The target is a pathogenesis-related protein of the Bet v I family from the NPAAA clade of legumes, or possibly one domain of it.

Target sequence: MVLAGKLMTELGIKTPADRFFKLFASELHEVQKHCERVHHTKLHEGEDWHHTDSVKHWTYVIDGKVHTCHEKVEEIDEKNKKGTYKLFGGDIDEHYKDFKLIIEVIDKGDGTSAVKWTVEYVKINEDIDPPNGWMDYLCKCTRDIDAHLVKQAKVAI

The starting binder, and first working design, has 65 residues: MSEVEREALERIRRLADVLYDSDDDDDEEFTIYVEQPNDDDGEVDAVRIRVSMRTLREIYEEMRR

Backbone model:
Amino acid sequence: MVLAGKLMTELGIKTPADRFFKLFASELHEVQKHCERVHHTKLHEGEDWHHTDSVKHWTYVIDGKVHTCHEKVEEIDEKNKKGTYKLFGGDIDEHYKDFKLIIEVIDKGDGTSAVKWTVEYVKINEDIDPPNGWMDYLCKCTRDIDAHLVKQAKVAI
Amino acid sequence: MSEVEREALERIRRLADVLYDSDDDDDEEFTIYVEQPNDDDGEVDAVRIRVSMRTLREIYEEMRR
Repeated sequence: MVLAGKLMTELGIKTPADRFFKLFASELHEVQKHCERVHHTKLHEGEDWHHTDSVKHWTYVIDGKVHTCHEKVEEIDEKNKKGTYKLFGGDIDEHYKDFKLIIEVIDKGDGTSAVKWTVEYVKINEDIDPPNGWMDYLCKCTRDIDAHLVKQAKVAI
Repeated sequence: MSEVEREALERIRRLADVLYDSDDDDDEEFTIYVEQPNDDDGEVDAVRIRVSMRTLREIYEEMRR
């Protein structure tokens, strides 16, 4: 039985790629303002949300239940609009030895974009389910963020 | 029902449950990647399943029947 796996989903969005990616690359603290399923996030250690030494604490909802975890930025690739985040602690450690979120924001060339989420994981044992709840949650958050950014742009005009 | 089809349906039903009431246009699309083994030394390919928001909402309504 293979314990390592990944889930991948791509979603179309109306927000330009640079603007959407900026949220994750340099405005991560703003995510909680846009997402119904994010209750709270705060710096746990460090002073810069995007420095690889900084630890964030997240409180969020999956399948109707409140969860917590810690998160650190592993890599931000601004050229390719790709971010990698390591998750650990809380409910994560109870199920997975390794858990990473990878966002890639793809410019479609017409003012719209796509967001590709990858969840990479290593289960602690064979009885652990793949993290489908996490993928659904990421997709919901992506839609919430896109809707907010689109509305924000209309108000500014 | 194949294993790929079963996994795809489960993931689509989960998306429908969380996205059915979004403000997205009916023609917005999602692509779900489902791994399937290929015959070449146990390598894994990804099957792409494109689903519209309209389809997700229709699936949600069926889930409630």

The site combines a strand and a neighboring helix. The binder's first strand pairs with the target's backbone at Met8, Glu10 and Gly12, while its first helix lies against the target's Asp136, Cys139, Lys140 and Arg143. All structures and binding outcomes here are computed, not measured.

## Variant 1

What happens with asparagine in place of the binder's Arg14, tryptophan in place of Phe30 and asparagine in place of Thr31?

Prediction: Affinity falls sharply, and the binder cannot be placed reliably. Arg14 forms salt bridges with the target's Asp63 and Asp136, which neutral asparagine cannot reproduce. Phe30 rests on target Leu11 and Arg143, and Thr31 pairs with target Glu10. Any of the mutations could be responsible.

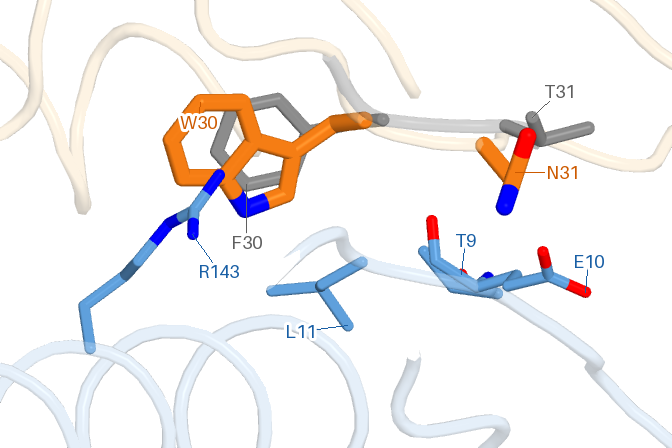
Trp30 and Asn31 overlaid on the earlier pose near target Glu10, Leu11 and Arg143, with old side chains gray, new ones orange and target residues blue. Each close-up shows one of several predicted models, with close polar atoms joined by dashes; only those that persist from model to model count as bonds in the text.

## Variant 2

How does the binder fare with valine in place of Leu15, glutamate in place of Asp25 and glutamine in place of Glu35?

Prediction: It comes out far behind, with no dependable pose. In the working design, Leu15 meets target Cys139, Asp25 pairs with target Lys14, and Glu35 only grazes target Lys6. The mutations look conservative, and their effects cannot be separated here.

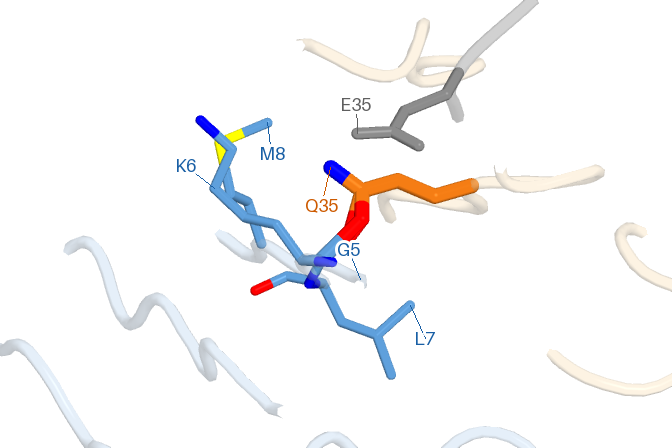
Glutamine in place of Glu35, beside target Lys6.

## Variant 3

What about arginine in place of the binder's Leu15, alone?

Prediction: This is very harmful and leaves the pose undefined. A long, charged side chain probably suits the nonpolar contact with target Cys139 poorly.

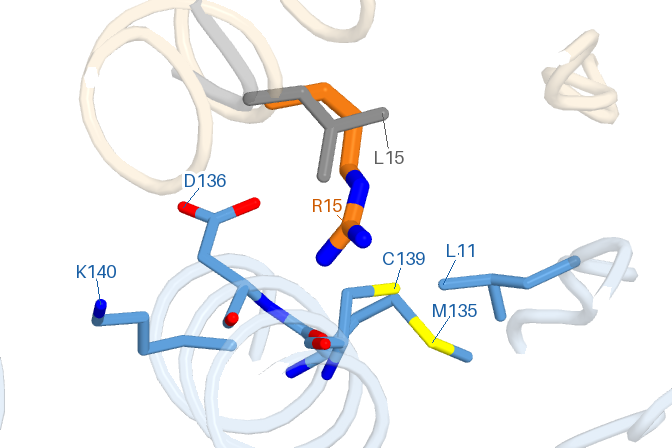
Arginine in place of Leu15, overlaid on the earlier pose near target Met135 and Cys139.

## Variant 4

What follows from tyrosine in place of the binder's Arg14 and asparagine in place of Leu15?

Prediction: The pair is strongly unfavorable, and no reliable complex forms. Tyrosine lacks the charge that complements target Asp63 and Asp136, while asparagine brings a polar group to target Cys139. Either could matter.

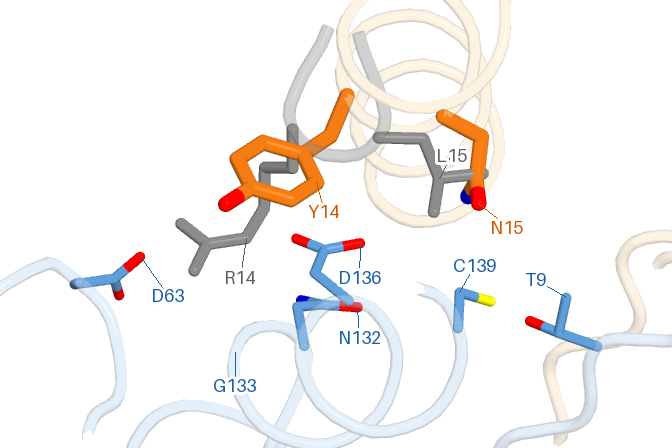
Tyr14 and Asn15 near target Asp63, Asp136 and Cys139.

## Variant 5

And valine in place of the binder's Leu15, by itself?

Prediction: Affinity drops steeply, again without a trustworthy pose. Valine is nonpolar but shorter and less suited to helices, so leucine's shape seems to matter too. This mutation could alone account for variant 2.

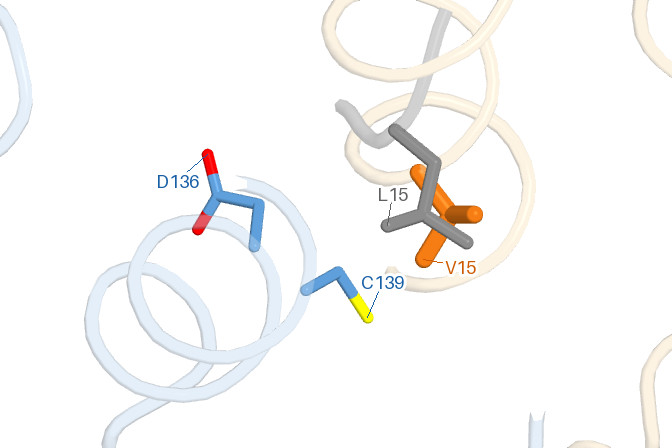
Valine in place of Leu15, near target Asp136 and Cys139.

## Variant 6

What does lysine do in place of both Arg14 and Leu15 of the binder?

Prediction: The variant falls far behind and docks differently. The binder's Lys14 now touches target His40, and its Lys15 hydrogen-bonds to the backbone of target Gln32, Val38 and His39. These replace the original aspartate and cysteine contacts, apparently without compensating for them.

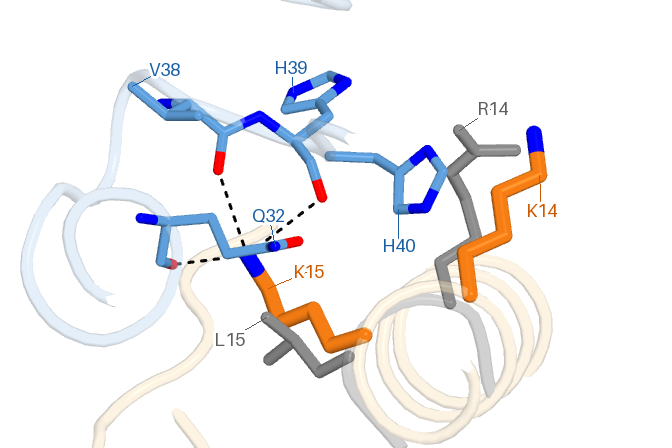
Lys14 and Lys15 near target Gln32, Val38, His39 and His40, with the old binder overlaid on the new pose.

## Variant 7

What comes of phenylalanine in place of the binder's Val18, glutamate in place of Asp25 and phenylalanine in place of Glu28?

Prediction: The combination is unfavorable, and the pose shifts. Phe18 keeps valine's contact with target Asp136 and adds Arg37 and Lys140, while Phe28 settles against target Gly12, Ile13 and Lys14. However, position 25 loses its salt bridge to target Lys14, and the binder's Leu15 leaves target Cys139. The added bulk may displace more useful contacts.

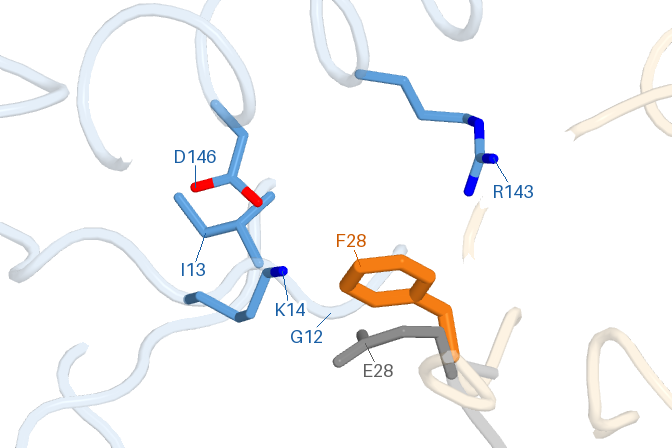
Phenylalanine in place of Glu28, beside target Gly12, Ile13 and Lys14.

## Variant 8

How about glutamine in place of the binder's Glu28 and serine in place of Asp39?

Prediction: Affinity rises, and this becomes the working design. Glu28 only brushes the target, whereas Gln28 lies against target Gly12 and hydrogen-bonds to its backbone. An amide can donate a hydrogen bond where a carboxylate cannot, which may explain the gain. Position 39 has no lasting contact either way, though its contribution cannot be excluded.

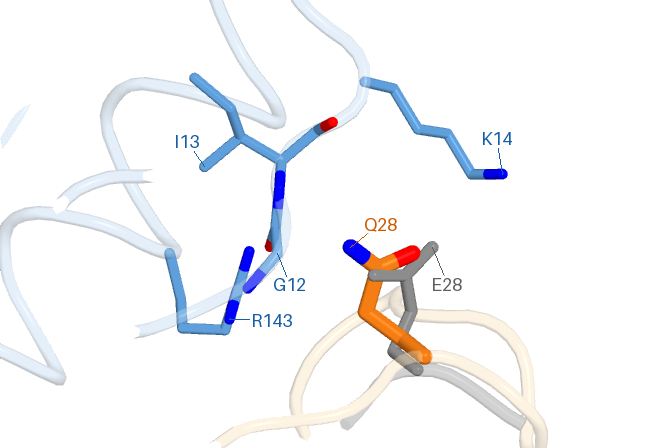
Glutamine in place of Glu28, beside target Gly12 and Lys14.

## Variant 9

What is the effect of phenylalanine in place of the binder's Arg11 and glutamine in place of Asp24?

Prediction: The pair is harmful. Phe11 touches target Met8, Thr9 and Met135 but cannot make arginine's hydrogen bonds. Gln24 trades a salt bridge with target Arg143 for a hydrogen bond to target Gly12. The pose shifts and the binder's Gln28 loses Gly12, so several lost polar contacts may contribute.

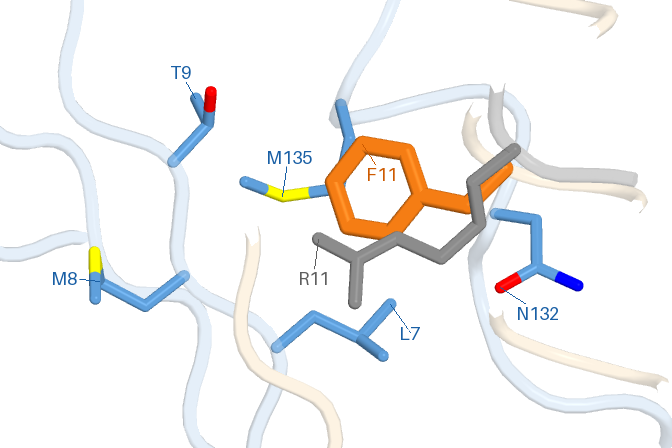
Phenylalanine in place of Arg11, near target Met8, Thr9 and Met135.

## Variant 10

What happens with glutamate in place of the binder's Phe30, aspartate in place of Asn38 and asparagine in place of Ala46?

Prediction: This variant comes out ahead and is carried forward. Glu30 retains phenylalanine's contact with target Leu11, adding a hydrogen bond to the Gly12 backbone and a salt bridge with Arg143. Asp38 stays clear of the target, and Asn46 just skims target Met8. Glu30 is a plausible contributor but is not isolated, and salt bridges to target Asp63 and Lys14 are lost.

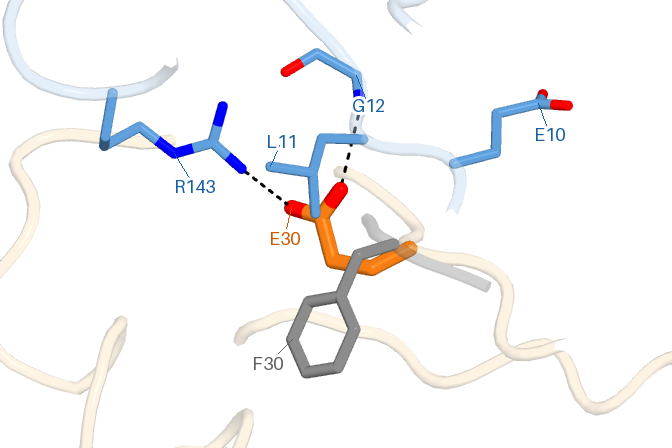
Glutamate in place of Phe30, near target Leu11, Gly12 and Arg143.

## Variant 11

Does threonine in place of the binder's Ser22 matter?

Prediction: It is harmless but brings no gain, so Ser22 stays. Both small side chains rest against target Arg143, and the loop appears to accommodate the extra methyl group.

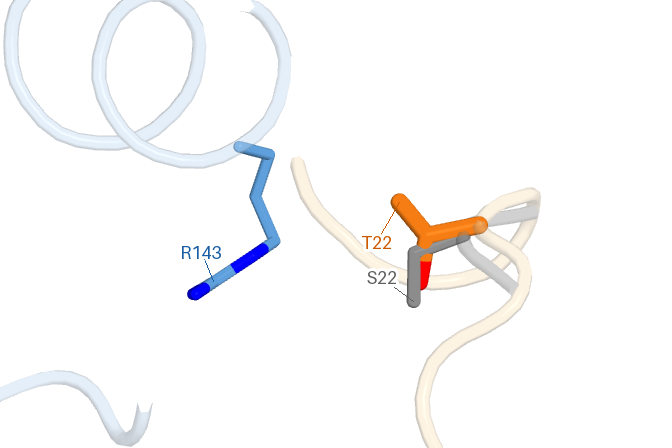
Threonine in place of Ser22, beside target Arg143.

## Variant 12

What about methionine in place of the binder's Leu19?

Prediction: Affinity holds about level, and Leu19 is kept. Either nonpolar side chain lies against target Arg143. That arginine exchanges its salt bridges with the binder's Asp24 and Glu30 for one with Asp21, suggesting some freedom in its choice of partner.

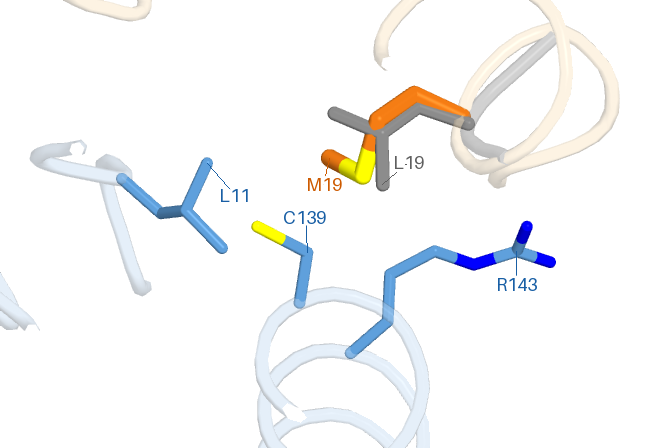
Methionine in place of Leu19, near target Leu11, Cys139 and Arg143.

## Variant 13

How does arginine in place of the binder's Ser22 fare?

Prediction: It comes out behind. Arg22 still touches target Arg143 and adds a hydrogen bond to target Gly12, but it puts two positive charges together, a likely cost that serine and threonine avoid. Arg143 also switches from the binder's Asp24 to Asp21, though a similar switch is tolerated in variant 12.

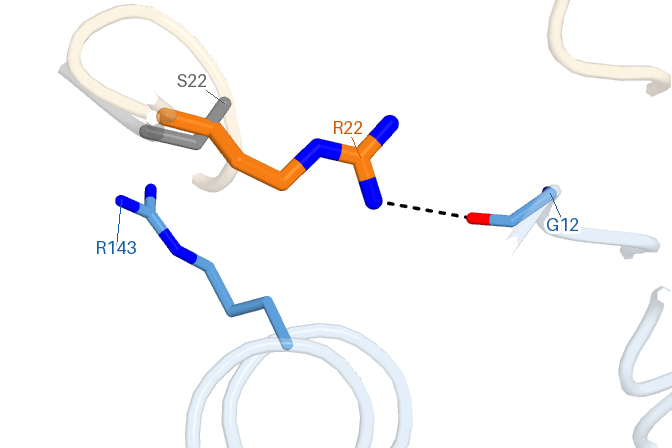
Arginine in place of Ser22, near target Gly12 and Arg143.

## Variant 14

What follows from valine in place of the binder's Pro37?

Prediction: The mutation is helpful and joins the working design. Proline makes no lasting target contact, whereas Val37 touches target Ala4 and pairs with its backbone. Valine favors strands and has the backbone NH that proline lacks, which probably lets the pairing extend. The binder's Arg11 also moves from target Met8 and Thr9 to Leu7, Asn132 and Met135.

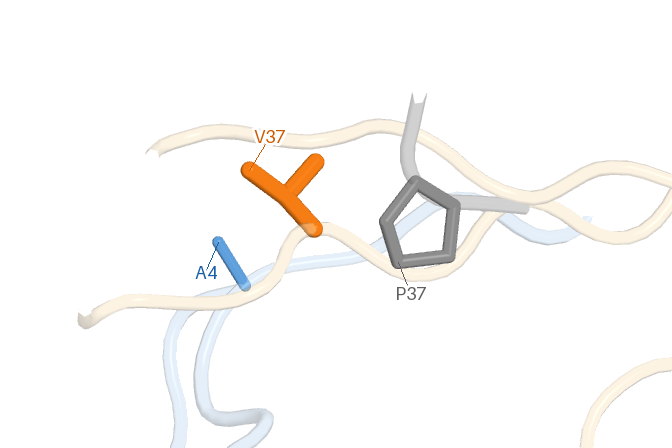
Valine in place of Pro37 beside target Ala4, with the old binder overlaid on the new pose.

## Variant 15

What changes with leucine in place of the binder's Glu7 and asparagine in place of Gln36?

Prediction: The pair is neutral and is not adopted. The new leucine keeps glutamate's contact with target Pro130 and also reaches the target's own Leu7. Asn36 touches target Val2, as glutamine does. The extra nonpolar contact brings no evident net benefit.

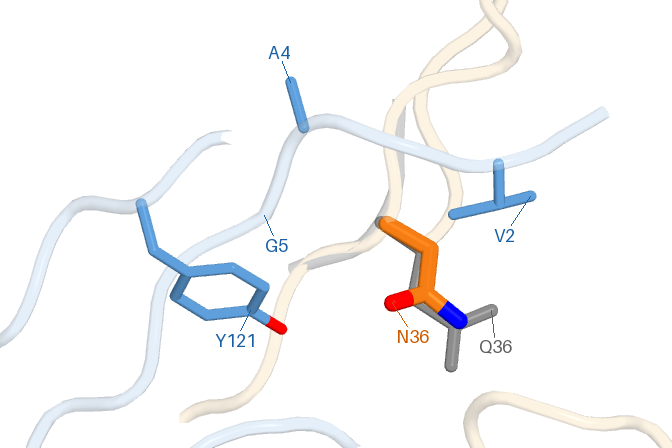
Asparagine in place of Gln36, near target Val2 and Ala4.

## Variant 16

What results from valine in place of the binder's Ile12, phenylalanine in place of Glu30 and asparagine in place of Asp38?

Prediction: Affinity is about unchanged, and the working design stands. Position 12 remains off the target, and position 38 only grazes the start of its chain. Phe30 keeps target Leu11 but gives up glutamate's bonds to Gly12 and Arg143, while the binder's Leu15 and Gln28 lose contacts too. The contacts do not explain the even result, which cautions against treating Glu30 as essential.

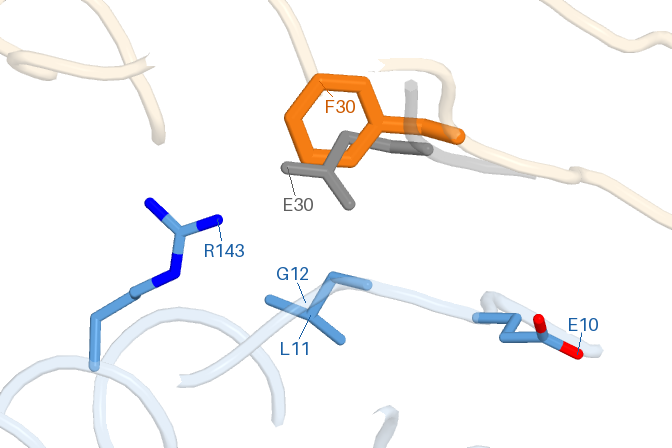
Phenylalanine in place of Glu30, near target Leu11, Gly12 and Arg143.

## What the target wants

The best design is variant 14, which carries Gln28, Glu30, Val37, Asp38, Ser39 and Asn46. It has a confidently modelled interface and is predicted to bind far better than the start.

Final sequence: MSEVEREALERIRRLADVLYDSDDDDDQEETIYVEQVDSDDGEVDNVRIRVSMRTLREIYEEMRR

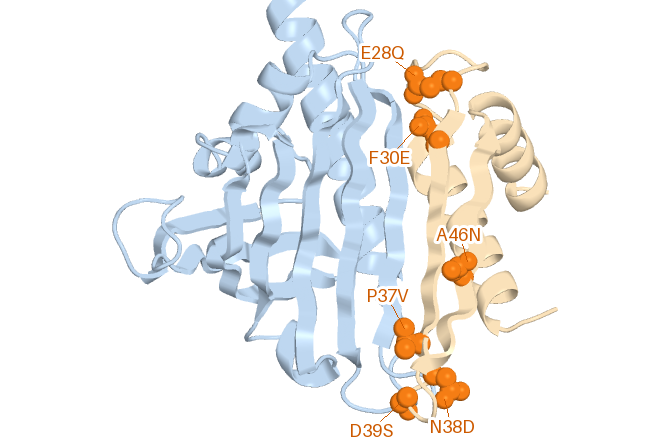
The final complex, with the target pale blue, the binder pale orange and side chains that differ from the start as orange spheres.

The predictions favor a long strand pairing, with binder residues 31, 33, 35, 37 and 39 bonded to the backbone of target Glu10, Met8, Lys6, Ala4 and Met1. Position 37 does better with valine than with proline.

On the binder's helix, they favor leucine at 15 against target Cys139; both valine and arginine are very costly there. Arginines at 11 and 14 complement target Asp136 and its polar neighbors, although neither is tested alone. Position 19 accepts leucine or methionine.

Around target Gly12 and Arg143, the favored design offers glutamine at binder position 28, nearby acidic residues and a small side chain at 22, while 30 appears to accept glutamate or phenylalanine. The predictions argue against arginine at 22 and, less directly, against aromatic bulk at 11, 18 and 28, which accompanies shifted poses and weaker computed binding.